The target is the transcription elongation factor GreA from Gryllotalpicola, a member of a protein family that helps stalled RNA polymerase resume its work. The binder is a designed miniprotein of 83 residues. Nothing here was measured at the bench: the structures and the binding outcomes alike are computational predictions.

Target sequence: MSQETTVTFLTQEAYDRLNDELTYLETTGRIEIAKRIEVAREEGDLKENGGYHAAKDQQGVQEARIVTIKSLLAHSKVGVAPESNGIVEPGTLVTAVIAGAEDTFVVGNREIAKDSEYSVYSEQSPIGAAILGLKIGDKTSYTAPNGRDIAVEITDVQTWTGQ

Starting design: GNEERLRAILEASKDGEIPFHEAVAAIVELLNQISSEYLPAYLAIIAEYIPKEKLRNRIERRAYEELKEDKKEAFKEAMRRRQ

The predicted pose of the binder on its target:
Amino acid sequence: MSQETTVTFLTQEAYDRLNDELTYLETTGRIEIAKRIEVAREEGDLKENGGYHAAKDQQGVQEARIVTIKSLLAHSKVGVAPESNGIVEPGTLVTAVIAGAEDTFVVGNREIAKDSEYSVYSEQSPIGAAILGLKIGDKTSYTAPNGRDIAVEITDVQTWTGQ
Amino acid sequence: GNEERLRAILEASKDGEIPFHEAVAAIVELLNQISSEYLPAYLAIIAEYIPKEKLRNRIERRAYEELKEDKKEAFKEAMRRRQ
């Protein structure tokens, strides 16, 4: 049995939403997909070749999502979003000038900004790793895959509230 | 091919390896080079990689603004037909 070595920051909103999704998938979701599979099987051989396999594939996707959610919930640190202290941390909405153009994005796990218009960059991504711990006014750079250094200047940091 | 290039740009954009505005510019360059009849296929690839509708809309708006004029109507038509 391997031990968990990674803890993921989740906002309370993300944790609650994931827990609700897990409940749905383990109860209503499983019942609904089981019905789809049974209906596909009963509609005849042509349905079993295409419709049955599509339903089974969807079931597999849903079961994989259940496993992912359970792992995230079991290995998460749930917190109040950081107060706006101007420091780049997981759970912040960051505005920066990147290679001369302004962009706004969220730093953290993708689940904390699932339905937003913003890109989400993890702490382990090239840009996320380069800017963690920086404050408004700070400058840094990271290296693109082609070897080019990309300049970054932090211009704003706000608490990410889920929208 | 151009489809492989598009997928690579989209993958790099997801991880922040290249700046957002450079990813959009690279997408626009590709879209300007292909025949307009292939726009729906390329838009489908974008939707595959960026399932978040709000983020996808932001990217597509920016791309539309930068497209060559002769591509803009075909792009809008491809977007309509995607619905």

The starting design sits against a surface built from target strands, helix ends and a long loop. Its contacts fall into two groups. The first runs from the end of helix 1, through a short loop, into helix 2. There the binder's D15 forms a salt bridge with the target's R110, and the backbone of G16 hydrogen-bonds to Y142. E17 rests against P145, P19 against I98 and I150, F20 against D103, and H21 against A99 and A101, while E22 pairs with R148.

The second group lies around the start of helix 4. The binder's K52 hydrogen-bonds to the backbone of the target's A113 and Y118, K54 and L55 lie along S116 and E117, and R58 forms a salt bridge with D103.

Each mutant below is built on the running best, meaning the best-scoring design so far, and is compared with it. A mutant that scores above it becomes the new running best; otherwise its substitutions are dropped.

## Mutant 1: E17D + P19I

This mutant carries two substitutions in the loop between helices 1 and 2, E17D and P19I. Its predicted binding is far weaker, so the starting design remains the running best. Before the change, E17 touches the target's P145, and P19 covers I98 and I150. Afterward the model settles on no reliable placement for either residue, so there are no new contacts to compare. Isoleucine is as nonpolar as the surface it would face, so greasiness alone does not account for the drop, and the pair cannot be separated.

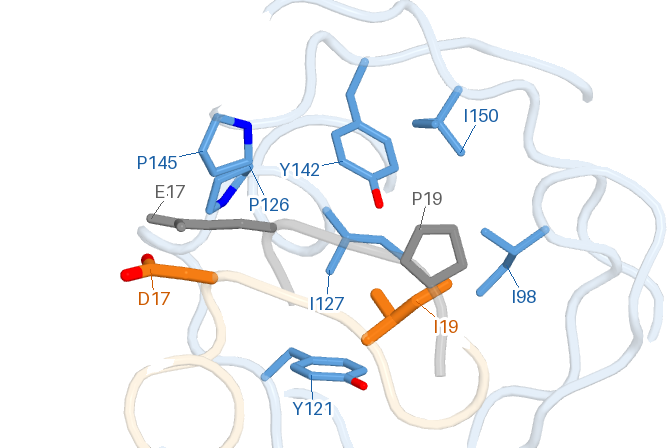
The binder substitutions E17D and P19I near the target's I98, P126, Y142, P145 and I150, with the old side chains in gray, the new ones in orange and the target's residues in blue. The close-ups each come from a single predicted structure, whose polar contacts are dashed; the description keeps to bonds found in a majority of the models.

## Mutant 2: G16P + F20L

Here G16P changes the same loop and F20L changes the start of helix 2. The mutant scores far below the running best and is not kept. In the running best, the backbone of G16 hydrogen-bonds to the target's Y142, and F20 lies against D103. The prediction for the mutant is too uncertain to show what replaces them. Proline has no backbone N–H and is much more rigid than glycine, which may disturb this tight spot, though F20L could share the blame.

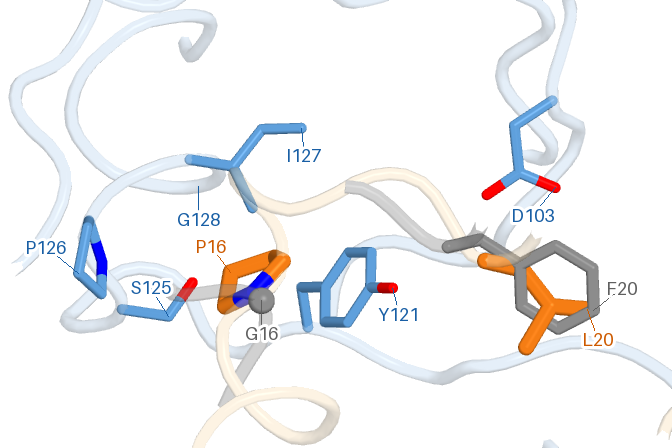
G16P and F20L laid onto the earlier design's pose, near the target's D103, Y121, S125, P126 and I127.

## Mutant 3: H21F

A single substitution in helix 2, H21F, replaces histidine with a larger, fully nonpolar ring. Predicted binding is weaker, and histidine stays. H21 had been resting on two small target residues, A99 and A101. The phenylalanine has no dependable modelled position, so the contacts do not say why a nonpolar ring fares worse beside nonpolar alanines.

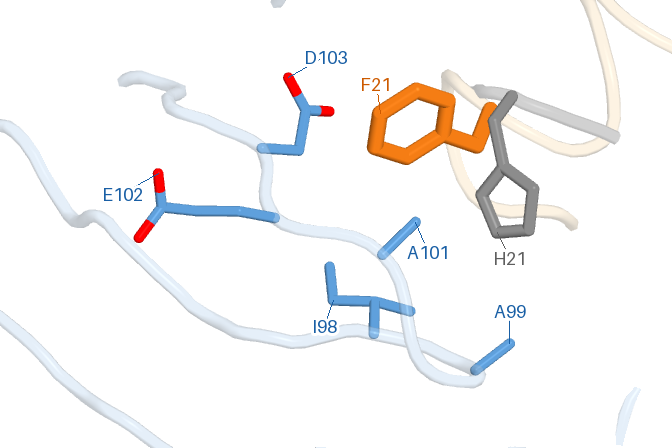
H21F on the binder, close to the target's I98, A99, A101, E102 and D103.

## Mutant 4: S13Y

Near the end of helix 1, S13Y exchanges a small serine for a large aromatic residue. This mutant scores above the running best and takes its place. S13 made only slight contact with the target's Y121; Y13 hydrogen-bonds to S119 and lies against it. The likely gain is reach, since tyrosine offers both a broad ring and a hydroxyl group.

Nearby contacts rearrange too. The backbone of G16 now bonds to the backbone of the target's I127 instead of to Y142, while E17 touches P126 and its backbone bonds to Y142. P19 loses I150, and H21 loses A99.

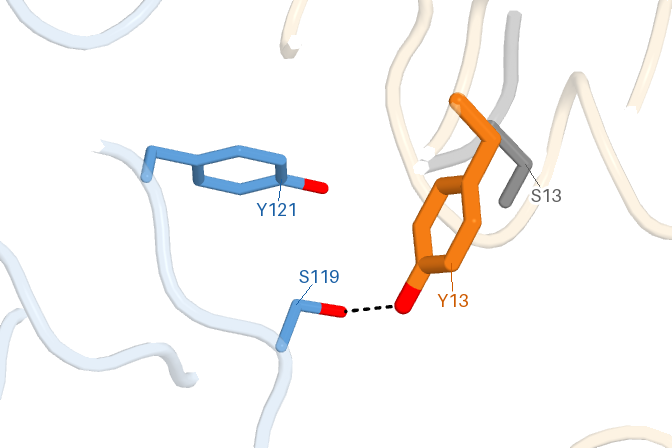
S13Y on the binder, beside the target's S119 and Y121.

## Mutant 5: H21R + E53D

With Y13 in place, H21R puts a long, positively charged side chain in helix 2, and E53D shortens an acid in helix 4. Predicted binding is weaker, so neither is kept. R21 still rests on the target's A101, as H21 did, and residue 53 remains only loosely near D115. One listed loss is elsewhere: the backbone of K14 no longer hydrogen-bonds to R110. Alanine offers nothing to pair with arginine's charge, which may count against R21, but the contacts explain little and the two edits are not separated.

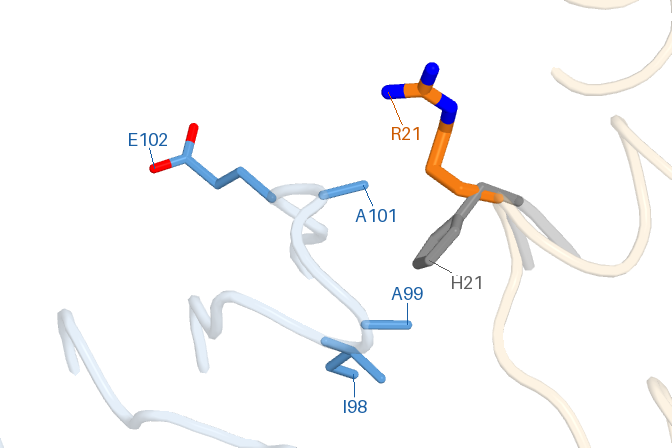
H21R on the binder, near the target's I98, A99, A101 and E102.

## Mutant 6: K54H + R58D

Both substitutions, K54H and R58D, fall in helix 4. The mutant scores far below the running best and is set aside. K54 had been lying along the target's S116 and E117. R58 had been forming a salt bridge with D103 and a hydrogen bond to the backbone of E117. No trustworthy placement emerges for H54 or D58. Turning R58 into an acid would set like charges against each other near D103, a plausible cause of trouble, although K54H changes at the same time.

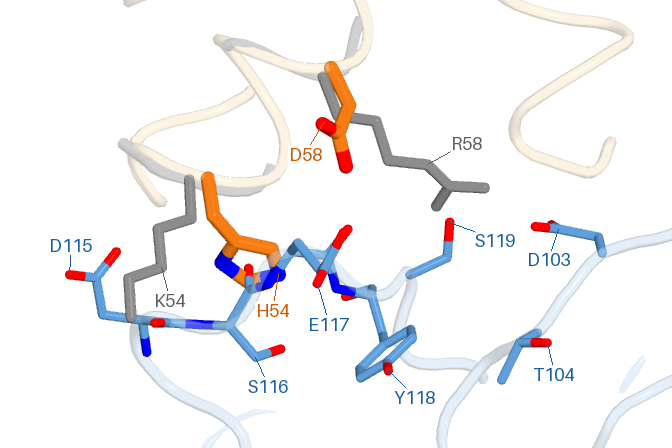
K54H and R58D laid onto the earlier design's pose, near the target's D103, S116, E117 and S119.

## Mutant 7: F20Q + H21F

Two neighbors in helix 2 change together: F20Q brings in a polar side chain, and H21F brings back the phenylalanine tried earlier on its own. This time predicted binding is stronger, and the pair is carried forward. F20 only grazed the target's D103, S119 and Y121. Q20 hydrogen-bonds to S119, and its backbone bonds to Y121. H21 rested on A101, whereas F21 covers I98, A99 and I150, a nonpolar patch that should suit an aromatic ring.

The whole binder also shifts. D15 gains a salt bridge with the target's R110, K14 now lies against R110, and G16's backbone bonds to that of S122 instead of I127. E17 loses its contact with P126. The gain belongs to the pair, in a background that already holds Y13.

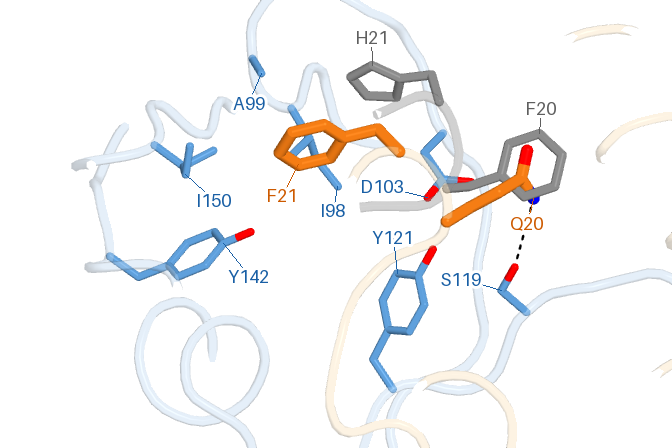
F20Q and H21F on the binder, near the target's I98, A99, S119, Y121 and I150.

## Mutant 8: E17Y + K52Q

E17Y puts an aromatic residue in the loop before helix 2, and K52Q removes a positive charge just before helix 4. The mutant scores above the running best and replaces it. E17 had made only faint contact with the target's S125 and P126; Y17 lies firmly against S125. K52 had rested on S116 and E117. Q52 keeps E117 and adds hydrogen bonds to the backbone of K114 and S116. Losing a positive charge beside the target's K114 may help, but Y17 arrives at the same moment. The backbones of K54 and L55 also gain hydrogen bonds to E117.

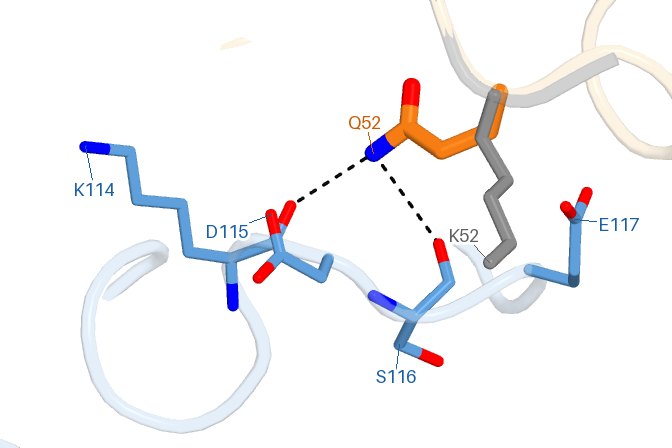
K52Q on the binder, near the target's K114, D115, S116 and E117.

## Mutant 9: F21E

F21E replaces the phenylalanine in helix 2 with an acid. Predicted binding is weaker, and F21 stays. F21 covers the target's I98, A99 and I150, but E21 touches only A101. A charged side chain is a poor match for that nonpolar patch, which probably contributes. The pose shifts as well: D15 loses its salt bridge with R110, and G16's backbone trades its bonds to S122 and S125 for one to I127. Y17 picks up P126 and a backbone hydrogen bond to Y142, without making up the difference.

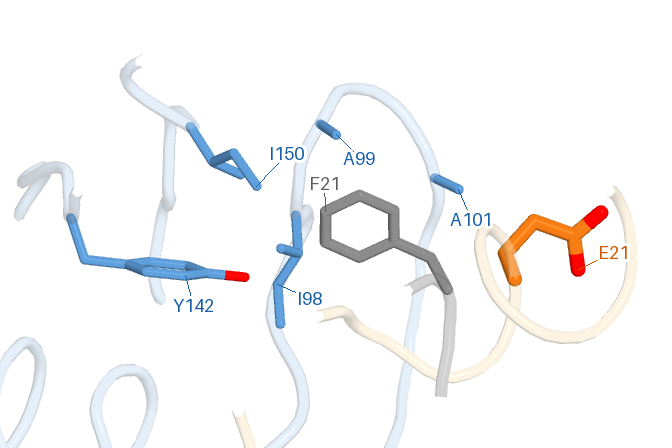
F21E on the binder, near the target's I98, A99, A101, Y142 and I150.

## Mutant 10: L55N + R58K

In helix 4, L55N makes a nonpolar residue polar, and R58K keeps the positive charge on a different side chain. The mutant scores far below the running best. L55 lies against the target's E117, and its backbone hydrogen-bonds there; N55 makes only light contact with E117 and S119. R58's hydrogen bond to the backbone of E117 shrinks to a faint touch from K58.

K54 gains a salt bridge with E117, but Q20 loses its bond to S119, and Q52 loses both its bond to the backbone of S116 and its contact with E117. A general loosening around E117 fits the result, though it cannot be assigned to one edit.

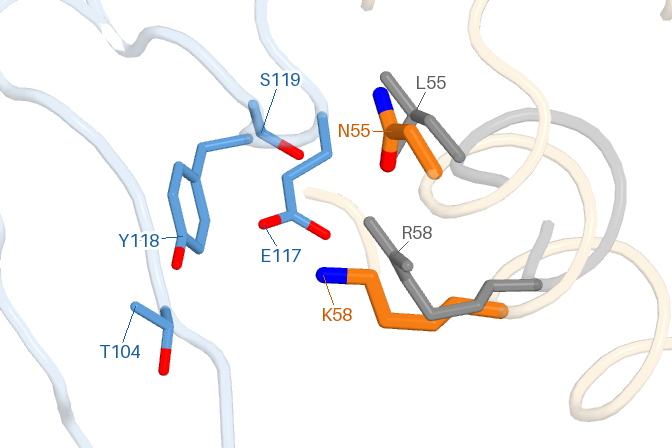
L55N and R58K on the binder, near the target's T104, E117, Y118 and S119.

## Mutant 11: F21L

F21L exchanges the aromatic ring in helix 2 for a smaller nonpolar side chain. Predicted binding is essentially unchanged, so the running best stands. F21 reaches the target's I98, A99 and I150, while L21 holds on to A99 alone. E22 gains contact with A144, which might offset some of that loss. The nonpolar character is preserved, and that may matter more here than the ring itself.

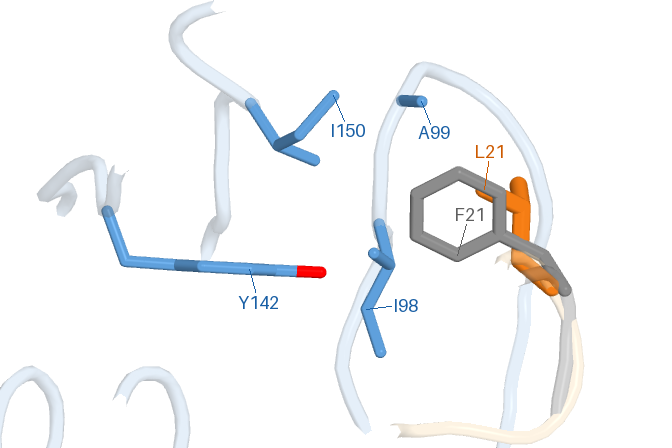
F21L on the binder, near the target's I98, A99, Y142 and I150.

## Mutant 12: F21V + R58Q

F21V shrinks the same helix 2 residue further, and R58Q removes a positive charge from helix 4. The mutant scores level with the running best and is not adopted. V21 keeps the target's I98 and A99 but gives up I150. Q58 has no lasting contact, where R58 had bonded to the backbone of E117. Q20's bond to S119 and L55's packing against E117 also go, while R62 gains a hydrogen bond to the backbone of E102. The level result is hard to read from these contacts, since the losses outnumber the gains.

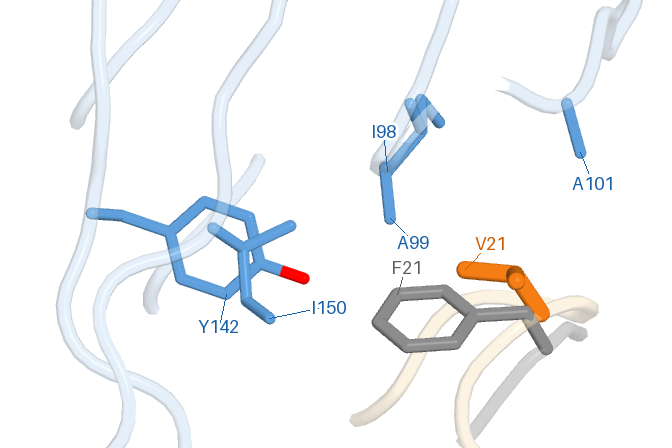
F21V on the binder, near the target's I98, A99, A101, Y142 and I150.

## Mutant 13: G16E

G16E places a large acid where the loop has glycine. Predicted binding is far weaker, and glycine stays. The backbone of G16 bonds to the target's S122, backbone to backbone, and also to S125. With glutamate there, the model finds no dependable arrangement. Glycine has no side chain, so a likely problem is simple bulk at a place where the backbone comes close to the target.

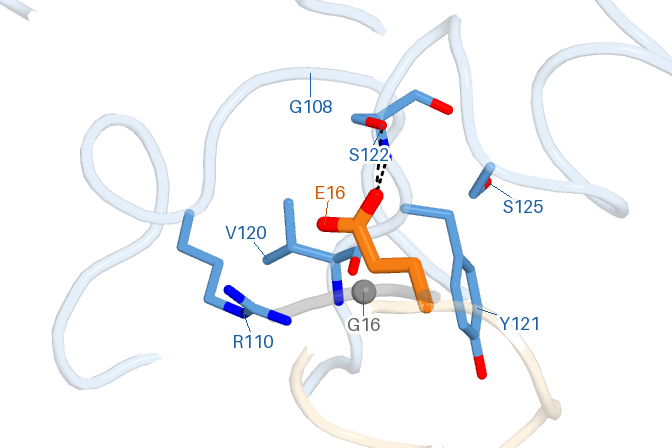
G16E on the binder, near the target's R110, Y121, S122 and S125.

## Mutant 14: L55Y

L55Y enlarges the leucine in helix 4 into an aromatic residue with a hydroxyl group. The mutant scores far below the running best. L55 lies against the target's E117 and bonds to it through its backbone, but Y55 has no reliable modelled position. The added size may not fit at this close contact. This is a single substitution, so the large drop does belong to position 55.

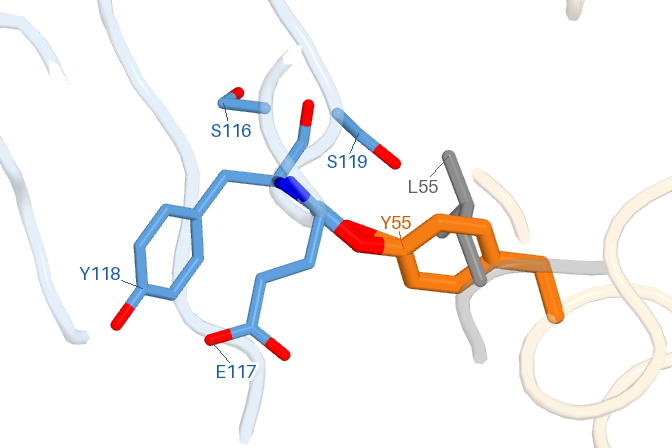
L55Y on the binder, near the target's S116, E117, Y118 and S119.

## Mutant 15: Q20I + E22V

Two polar residues in helix 2 become nonpolar through Q20I and E22V. Predicted binding is weaker, so the polar pair remains. Q20 bonds to the target's S119 with its side chain and to Y121 with its backbone; I20 keeps only the backbone bond. E22's hydrogen bond to Y142 disappears, and V22 holds no steady contact. Nonpolar side chains cannot replace those hydrogen bonds, a reasonable partial explanation.

The pose also shifts, costing D15's salt bridge with R110 and moving G16's backbone bonding from S122 and S125 to I127. New contacts from Y13 to Y121 and from Y17 to P126 do not rescue the score.

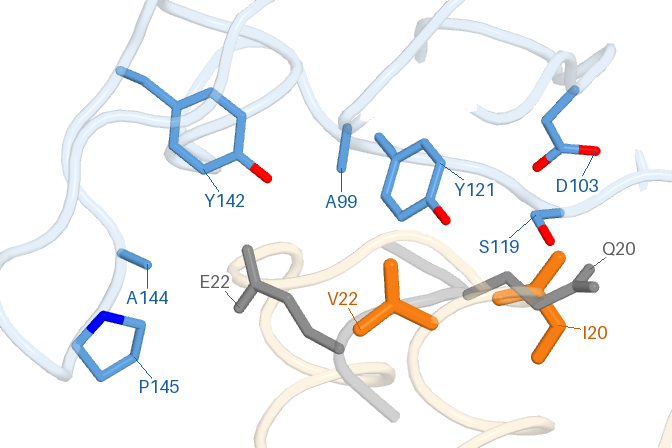
Q20I and E22V on the binder, near the target's S119, Y121, Y142 and A144.

## Mutant 16: P19L + L55F

P19L alters the loop before helix 2, and L55F puts an aromatic ring in helix 4. The mutant scores far below the running best. P19 now touches the target's Y121 and I127, and L55 lies against E117; neither replacement has a trustworthy position. Since L55Y alone also falls far, an oversized ring at 55 could be enough to explain this drop, which leaves the effect of P19L unknown.

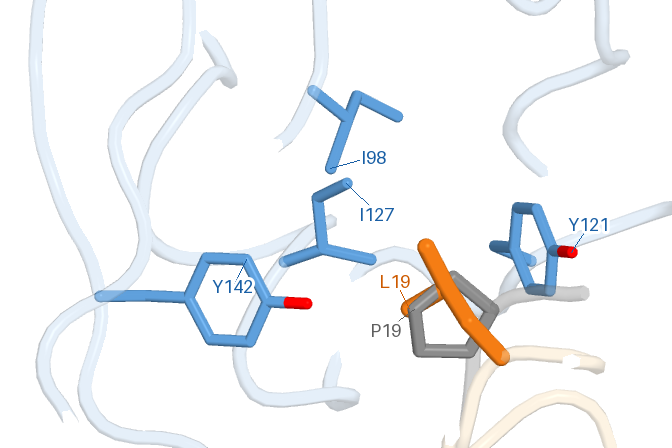
P19L on the binder, near the target's I98, Y121, I127 and Y142.

## Mutant 17: K14L + E53S

K14L removes a positive charge from helix 1, and E53S removes a negative one from helix 4. Predicted binding is about the same, and the running best is kept. K14 sits near the target's R110, like charge beside like, and L14 only brushes it. Residue 53 makes slight contact with E117 both before and after. Relieving the repulsion at K14 might have been expected to help, but no net benefit appears.

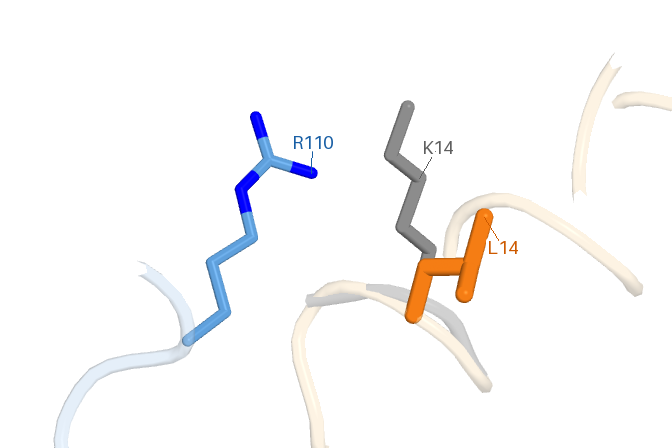
K14L on the binder, near the target's R110.

## Mutant 18: K14P + P19Q

K14P introduces proline into helix 1, while P19Q removes proline from the following loop. Predicted binding is far weaker, and neither is kept. K14 stays near the target's R110, and P19 stays against Y121 and I127. The mutant itself has no dependable pose. Proline tends to disrupt helices, so K14P may be damaging, but P19Q could contribute as well.

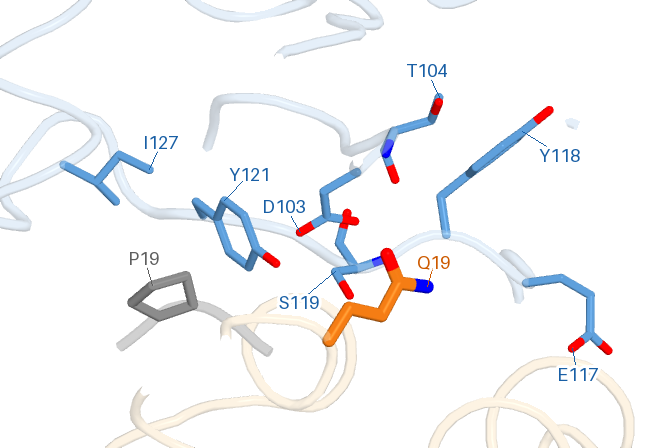
P19Q laid onto the earlier design's pose, near the target's D103, E117, S119, Y121 and I127.

## The final design

The overall best is the design reached with E17Y + K52Q. It differs from the start by S13Y, E17Y, F20Q, H21F and K52Q, its predicted binding is far stronger than the starting design's, and its modelled interface is confident.

Final design: GNEERLRAILEAYKDGYIPQFEAVAAIVELLNQISSEYLPAYLAIIAEYIPQEKLRNRIERRAYEELKEDKKEAFKEAMRRRQ

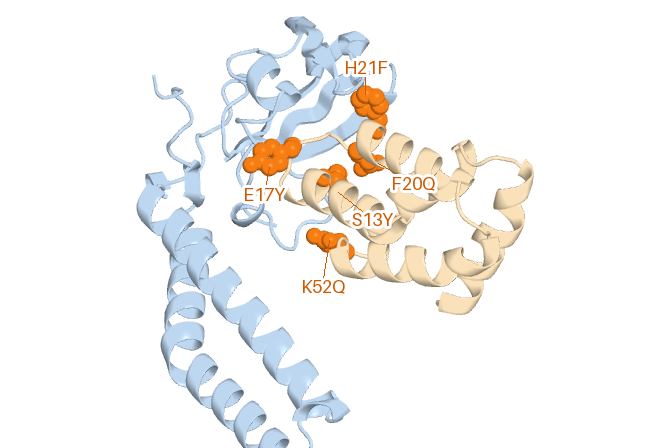
The whole final complex, with the target in pale blue, the binder in pale orange and the side chains that differ from the start as orange spheres.

## What this target wants from a binder

The predictions favor a binder that matches three neighboring parts of the target. Beside S119, they favor a tyrosine at binder position 13, the one improvement here traced to a single substitution. Q20 also bonds to S119, but its benefit was seen only together with F21.

Against the nonpolar patch of I98, A99 and I150, position 21 favors a nonpolar side chain. Phenylalanine and leucine score alike, and valine holds level alongside R58Q. Glutamate scores lower, as does arginine in a paired test. Context matters: phenylalanine scored lower when it was first tried alone in the starting design.

Around K114 to E117, the predictions favor leucine at 55. Tyrosine alone falls far, and asparagine and phenylalanine fall far in pairs. Q52 suits the backbone of this stretch, though its gain is shared with Y17. At 58, an acid is best avoided near D103. Arginine is the safer choice, yet its contact may not be essential, since glutamine held level in a pair.

The loop before helix 2 looks least forgiving. Glycine at 16 is strongly favored, because glutamate alone is very costly and proline fell far in a pair. Keeping P19 is prudent: isoleucine, leucine and glutamine all fell far, but always with a second edit. D15 and E11 offer negative charge to R110 in the final model, a sensible pairing that no substitution tested directly. K14 and E53 seem to leave more freedom, though proline at 14 is a risk.